Design review of a nanobody against a Thermoprotei HTH dtxR-type protein

This site on the HTH dtxR-type domain-containing protein from Thermoprotei poses a mixed chemical problem. A strand alternates polar and aliphatic side chains, while the neighboring helices set leucine and methionine among lysines and arginines. A binder has to cover nonpolar surface without leaving charges or backbone groups buried and unpaired.

Target sequence: MEKHVLTVTIDLNALAHRLIGSKKQYIRPQELAYELSISVRSAGKLLSRLAKMGYVEKWSKNLYRIKH

Starting nanobody sequence: QVQLQESGGGLVQAGGSLRLSCAASGNISSLYSIGWYRQAPGKERELVASIVGRNGIIYADSVKGRFTISRDNAKNTVYLQMNSLKPEDTAVYYCAASNRVTITPSGDVTDVIDYWGQGTQVTVSS

Predicted starting complex, target first:
């Protein structure tokens, strides 16, 4: 059985626009993971990056507020 | 297609100041970050300062309090004001920009520097 190692590249501006353009007030790492078909760990790291960029803020454990 | 052009490097005595400029042109609306890296002789290229997203700013610990990054949106230009310069700041300074990150199977998120300028030399003499 052969294992495949996949690396994906994400356009952060496109992602940020999608989040800001949504009607959602909050997003969880689990929701982002589902939407992007990535692990929850990766989604959490992405949300942390988006927070540094000023597009979200960590509101509580496992919850980010989208900064419209 | 983005083009980055640095200017403002030169020779300066320790304690002095320089301001670097990076003029960006082309399809710059796709960028999420633009900033400065430097490479000293015998060392790896390292982050100095970067503007990320709307209002995020990152500095390397070695330059905090001495360097200031800023942006003039009307001119599509990013500046690095370098004060209290030390001989250790001697390096080639590169403007760098990104619109992407890479996610590995292990979950690591890393920046992809999509565009580099040609570099400008900064030399700080004692």
């Amino acid at each position: 059985m052969e294992k495949h190692v996949l690396t994906v590249t994400i356009d952060l501006n496109a992602l940020a626009h999608r989040l800001i353009g949504s009607k959602k007030q909050y997003i969880r790492p689990q929701e982002l993971a589902y939407e992007l078909s990535i692990s929850v760990r990766s989604a959490g790291k992405l949300l942390s990056r988006l927070a540094k960029m000023g597009y979200v803020e960590k509101w509580s454990k496992n919850l980010y507020r989208i900064k419209h | 297609q983005v083009q980055l052009q640095e200017s403002g490097g030169g020779l300066v005595q320790a304690g002095g100041s320089l301001r670097l400029s990076c003029a960006a042109s082309g399809n710059i609306s796709s960028l999420y970050s633009i900033g400065w890296y430097r490479q000293a002789p015998g060392k790896e290229r390292e982050l100095v300062a970067s503007i990320v997203g709307r209002n995020g700013i990152i500095y390397a610990d070695s330059v905090k309090g001495r360097f200031t990054i800023s942006r003039d949106n009307a001119k599509n230009t990013v500046y690095l004001q370098m004060n209290s310069l030390k001989p250790e700041d001697t390096a080639v300074y590169y403007c760098a920009a990104s619109n992407r990150v890479t996610i590995t199977p292990s979950g690591d998120v890393t920046d992809v520097i999509d565009y580099w300028g040609q570099g400008t030399q900064v030399t700080v003499s004692s």

Every structure here is predicted, and every verdict on binding is computed from those structures, not measured. Each step makes replacements in the incumbent, the best nanobody so far, and is compared with it. Numbering is sequential along each chain and follows no antibody scheme.

Step 1. Summed up in a word, the prediction for Val101 to Gln in CDR3 is worse. Val101 forms a backbone hydrogen bond with target Ile10 and rests its side chain against target Leu12. The variant cannot be placed reliably, so its contacts are unknown, but a polar amide is plausibly a poor neighbor for that leucine. The starting design remains the incumbent.

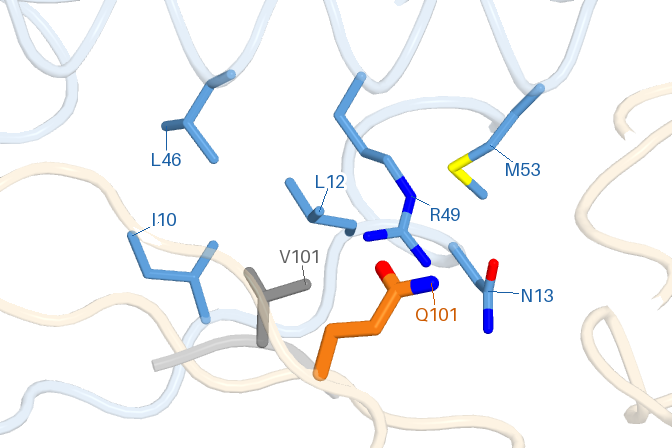
Val101 to Gln, with the old side chain in gray, the new one in orange, and target residues including Ile10, Leu12 and Leu46 in blue. Dashes in these pictures mark polar contacts in a single prediction; the text counts only contacts that most of the models share.

Step 2. There is reason to expect that Ile103 to Leu with Asp111 to Gly, both in CDR3, makes binding weaker. Ile103 pairs its backbone with target Val8 and lies against Val8 and Ile10, while binder Asp111 forms a salt bridge with target Arg49. No dependable complex emerges for the variant. Altered branching, loss of the carboxylate or a more flexible loop could each contribute, and neither replacement is kept.

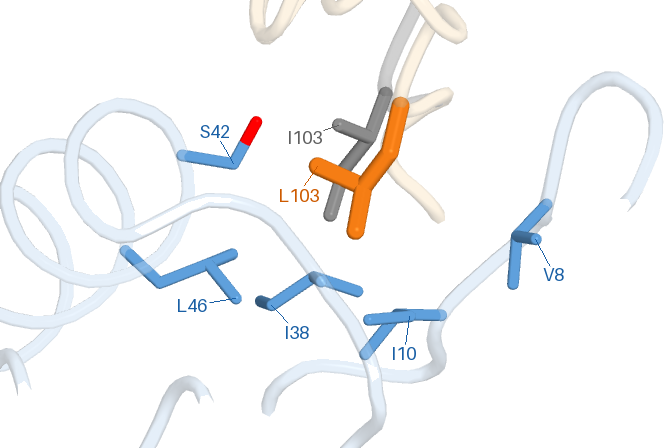
Ile103 to Leu near target Val8, Ile10, Ile38 and Leu46.

Step 3. The variant combining Arg54 to Phe in CDR2 with Asp111 to Gly is predicted to reduce affinity. Arg54 hydrogen-bonds to the target backbone at Met53 and Lys67 and leans on target Tyr55. A phenyl ring lacks arginine's hydrogen-bond donors, and glycine again removes the acidic partner of target Arg49. The variant's placement is uncertain and the effects cannot be separated. The incumbent stays.

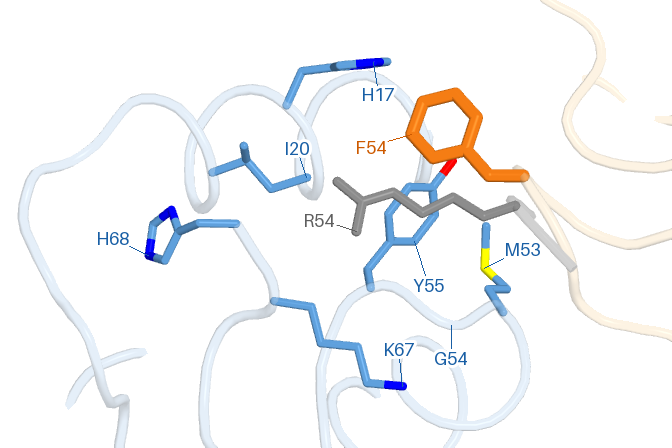
Arg54 to Phe near target Met53, Tyr55 and Lys67.

Step 4. For Leu31 to Phe in CDR1 with Ile103 to Val, the modelled consequence is that binding improves. Val103 keeps the backbone bond to target Val8, but its packing shifts from target Val8 and Ile10 to the helical Ser42 and Leu46. Binder Phe31 only grazes target Asn13, to which Leu31 made a backbone hydrogen bond, and binder Asp108 loses its salt bridge to target Lys45. Although binder Pro105 now reaches target His4, the contacts do not clearly explain the gain. Both replacements are carried forward.

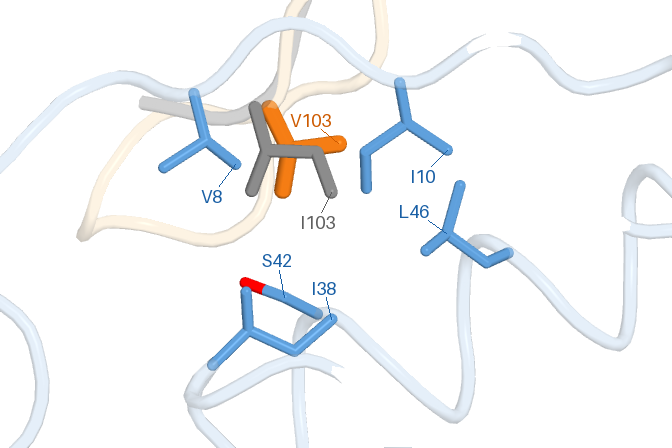
Ile103 to Val near target Val8, Ile10, Ser42 and Leu46.

Step 5. In a word, the forecast for Asn99 to Leu with Gly107 to Ala, both in CDR3, is neutral. Leu99 gives up the backbone pairing that Asn99 has with target Leu12. Where glycine made only slight contact, Ala107 meets target Arg41 and Ser42 and bonds through its backbone to target Lys45. The loss and gain may cancel, and the incumbent is unchanged.

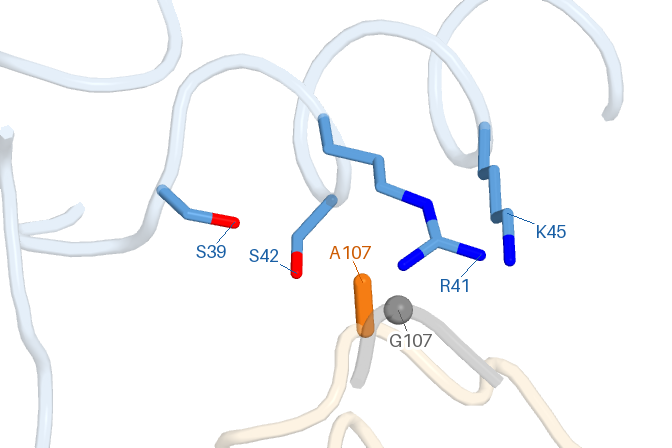
Gly107 to Ala near target Arg41, Ser42 and Lys45.

Step 6. Asn55 to Ser in CDR2 with Val103 to His can be expected to make binding weaker. Asn55 merely skims target Lys52, Met53 and Gly54, whereas binder Val103 touches both the target's strand and its helix. A bulky, polar imidazole there seems the likelier cause, though neither replacement is tried alone and the variant has no trustworthy modelled arrangement. Both are dropped.

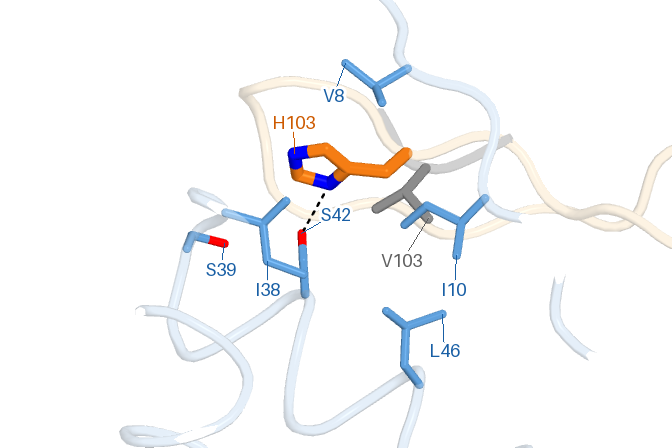
Val103 to His near target Val8, Ile38, Ser42 and Leu46.

Step 7. Pro105 to Arg in CDR3 is computed to be an affinity-reducing change. Proline sits against target His4, Val5 and Leu6, while arginine only brushes target Leu6, Ser39 and Ser42. Binder Thr102 also leaves target Thr7, and binder Tyr32 loses its hydrogen bond to target Arg49. A new bond from binder Asn99 to target Asn13 apparently fails to compensate, and the incumbent stands.

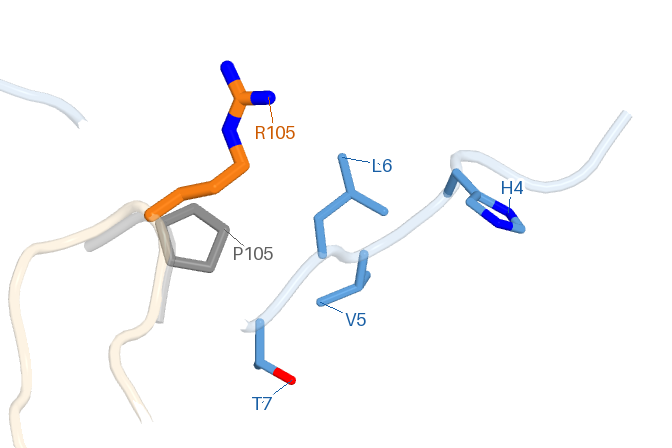
Pro105 to Arg near target His4, Val5, Leu6 and Thr7.

Step 8. With Tyr32 to Phe in CDR1 and Thr102 to Arg in CDR3, predicted binding holds. Phe32 retains the ring's contacts with target Leu12, Asn13 and Met53 but loses the hydrogen bond to target Arg49. Binder Arg102 rests on target Thr7 as threonine did, and binder Pro105 slips off target His4. This suggests that the tyrosine's ring matters more than its hydroxyl. Neither replacement is adopted.

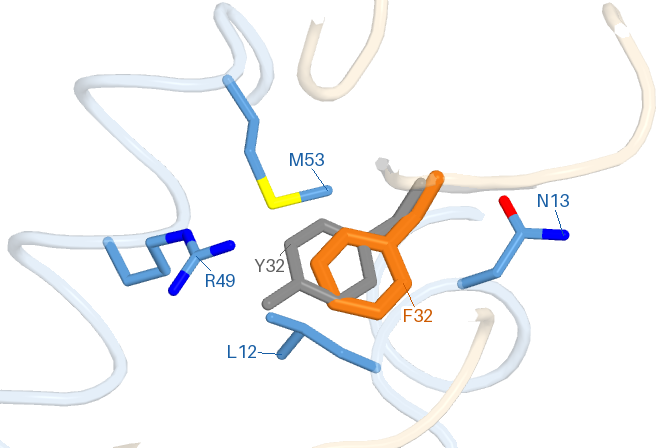
Tyr32 to Phe near target Leu12, Asn13, Arg49 and Met53.

Step 9. Put briefly, the prediction for Thr102 to Asn, Thr104 to Tyr and Pro105 to Arg, all in CDR3, is far better. Asn102 trades contact with target Thr7 for contact with Leu6 and a hydrogen bond to Thr9. Binder position 104 gives up a backbone bond to target Ser42, and its tyrosine covers target His4, Val5 and Leu6, the patch proline occupied. Arg105 now bonds through its backbone to target Val5 and Thr7. Elsewhere, binder Arg54 switches backbone partner from target Met53 to Lys52.

Since Pro105 to Arg alone is unfavorable, its effect depends on its neighbors. One reading is that tyrosine takes over proline's packing, freeing position 105 to extend the strand pairing with a backbone NH that proline lacks. All three replacements enter the incumbent.

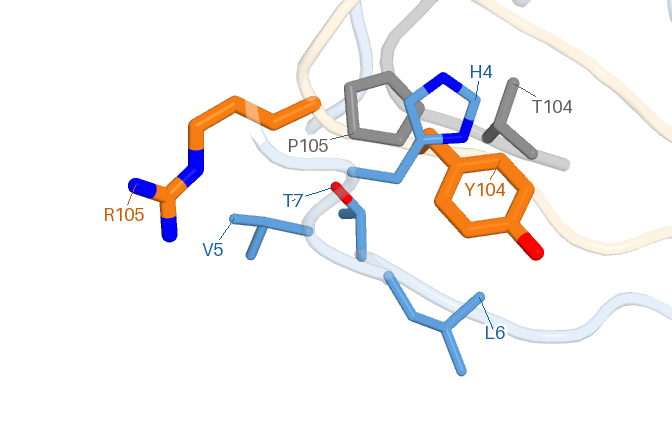
Pro105 to Arg and Thr104 to Tyr near target His4, Val5, Leu6 and Thr7.

Step 10. There is reason to expect that Ile58 to Val in CDR2 with Asp111 to Asn makes binding stronger. Position 58 has no persistent target contact before or after. Asn111 turns the salt bridge with target Arg49 into a hydrogen bond, and binder Asn99 gains a hydrogen bond to target Asp11. A charge at 111 therefore seems dispensable, though the gain cannot be assigned to either replacement. Both are kept.

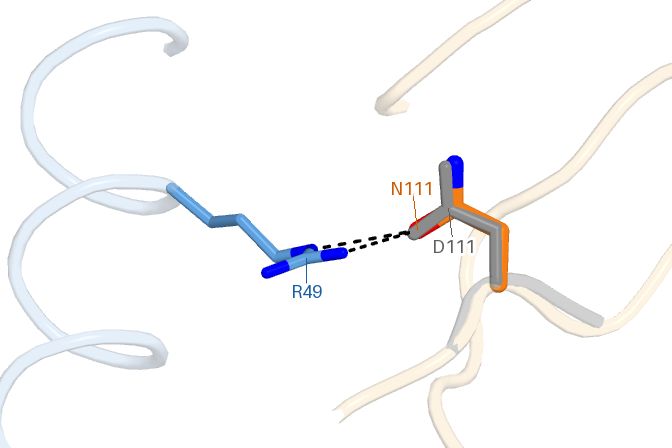
Asp111 to Asn beside target Arg49.

Step 11. In the modelled complex, Arg54 to Ala is an affinity-neutral change. Alanine preserves the backbone bond with target Lys52. It sheds arginine's contacts with target Met53 and Gly54, but also removes a positive charge close to target Lys67, which may be an even trade. The incumbent retains arginine.

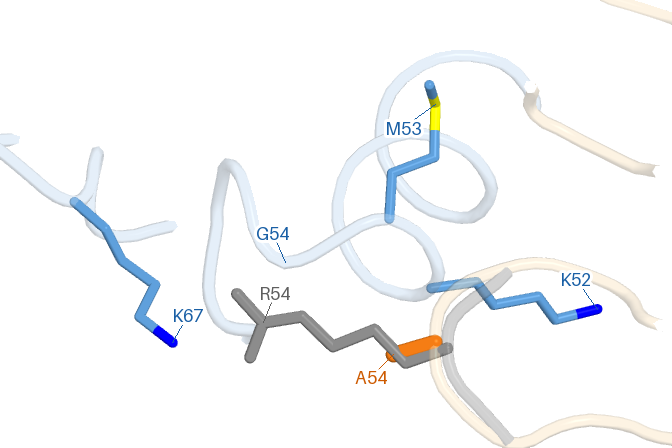
Arg54 to Ala near target Lys52, Met53, Gly54 and Lys67.

Step 12. For Ser33 to Thr in CDR1, the computed consequence is that binding improves. Neither residue touches the target consistently, and the only contact change is that binder Val101 parts from target Arg49, which does not explain the result. The branched side chain might steady the loop, but that is conjecture. Thr33 joins the incumbent.

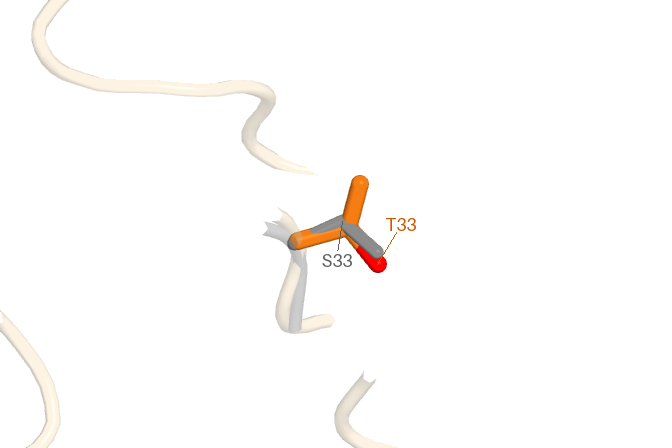
Ser33 to Thr, with no target residue close enough to be drawn.

Step 13. In short, the forecast for Val101 to Leu with Val109 to Gln, both in CDR3, is far worse. Leu101 keeps valine's contacts and adds target Arg49. Val109 lies along target Ser42, Lys45 and Arg49, and glutamine stays on that helix, hydrogen-bonding to Arg49 and the Ser42 backbone. However, binder Asp108 loses the salt bridges it makes in the incumbent with target Arg41 and Lys45, and binder Asn111 releases target Arg49. The larger side chains may displace this part of the loop. Both valines stay.

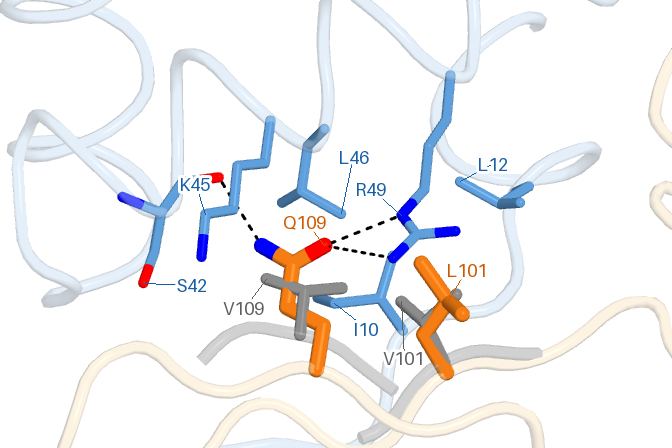
Val101 to Leu and Val109 to Gln near target Leu12, Ser42, Lys45 and Arg49.

Step 14. Arg100 to Tyr in CDR3 is expected to make binding weaker. Arginine stretches along target Thr9, Ile10 and Asp11, while tyrosine gains a hydrogen bond to Asp11 but leaves Ile10. Lost packing, or the loss of a positive charge near the target's aspartate, may outweigh the new bond. The incumbent is retained.

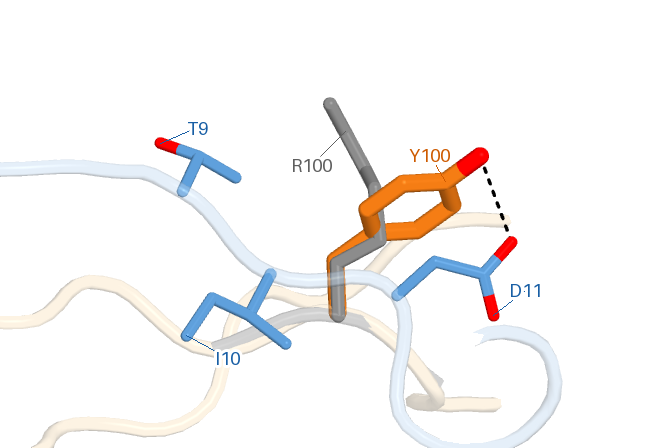
Arg100 to Tyr near target Thr9, Ile10 and Asp11.

Step 15. The variant with Arg100 to Asn, Val103 to Thr and Val109 to Glu is predicted to reduce affinity sharply. Asn100 loses contact with target Ile10, and Thr103 loses the contact valine now has with target Ile38, though each adds a hydrogen bond to the target backbone. Glu109 forms a salt bridge with target Arg49 but leaves Ser42, while binder Asp108 loses its bridge to target Lys45. The added polar bonds seem not to repay the lost packing and the cost of shedding water. No single replacement can be blamed, and none is kept.

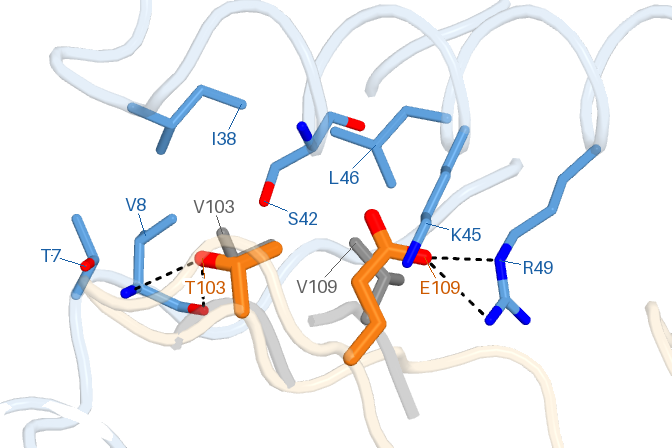
Val103 to Thr and Val109 to Glu near target Val8, Ile38, Lys45 and Arg49.

Step 16. With Phe31 to Gln in CDR1 and Asp108 to Glu in CDR3, modelled binding worsens greatly. Asp108 bridges target Arg41 and Lys45, whereas the longer glutamate makes only glancing contact with target Lys3 and Lys45. Gln31 settles against target Asn13 in place of phenylalanine's faint contact with Met53, but binder Ser30 loses its bond to Asn13, and binder Tyr32 comes away from target Leu12 and Arg49. Either disturbed loop could be responsible, and the incumbent stays.

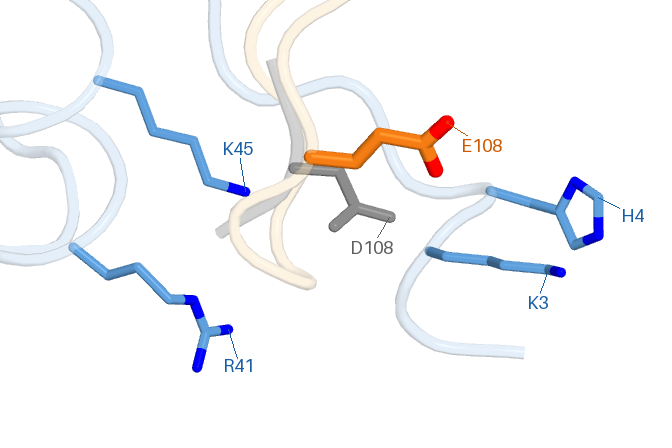
Asp108 to Glu near target Lys3, Arg41 and Lys45.

The best design overall is the incumbent from step 12, which has a confidently modelled interface and is predicted to bind far better than the start. It carries Leu31 to Phe, Ser33 to Thr, Ile58 to Val, Thr102 to Asn, Ile103 to Val, Thr104 to Tyr, Pro105 to Arg and Asp111 to Asn.

Final nanobody sequence: QVQLQESGGGLVQAGGSLRLSCAASGNISSFYTIGWYRQAPGKERELVASIVGRNGIVYADSVKGRFTISRDNAKNTVYLQMNSLKPEDTAVYYCAASNRVNVYRSGDVTNVIDYWGQGTQVTVSS

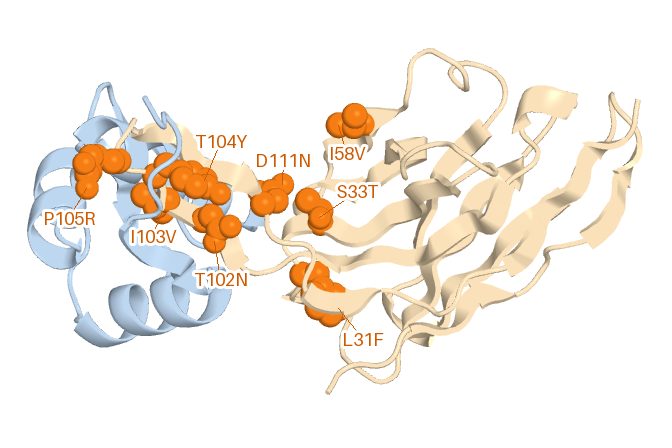
The whole final complex, with the target in pale blue, the binder in pale orange, and side chains that differ from the start as orange spheres.

The predictions favor a CDR3 that pairs its backbone with the target from Val5 to Leu12, through binder positions 99, 101, 103 and 105. They favor compact, nonpolar valines at 101 and 103, arginine at 100, and Asn102, Tyr104 and Arg105 taken together. Along the target's basic helix, the preferred binder residues are a short acid at 108, valine at 109 and a hydrogen-bond partner at 111 that need not be charged. Outside CDR3, the models support an aromatic ring at binder position 32 and threonine at 33, while position 54 appears to contribute mainly through its backbone.

The predictions argue against glutamine at 101, tyrosine at 100 and arginine at 105 without its accompanying replacements. On the less direct evidence of combined replacements, they also discourage polar side chains at 103 and 109, a longer acid at 108 and glycine at 111. On this surface, an extra hydrogen bond or salt bridge is not expected to pay when it costs the packing and charge pairs around it.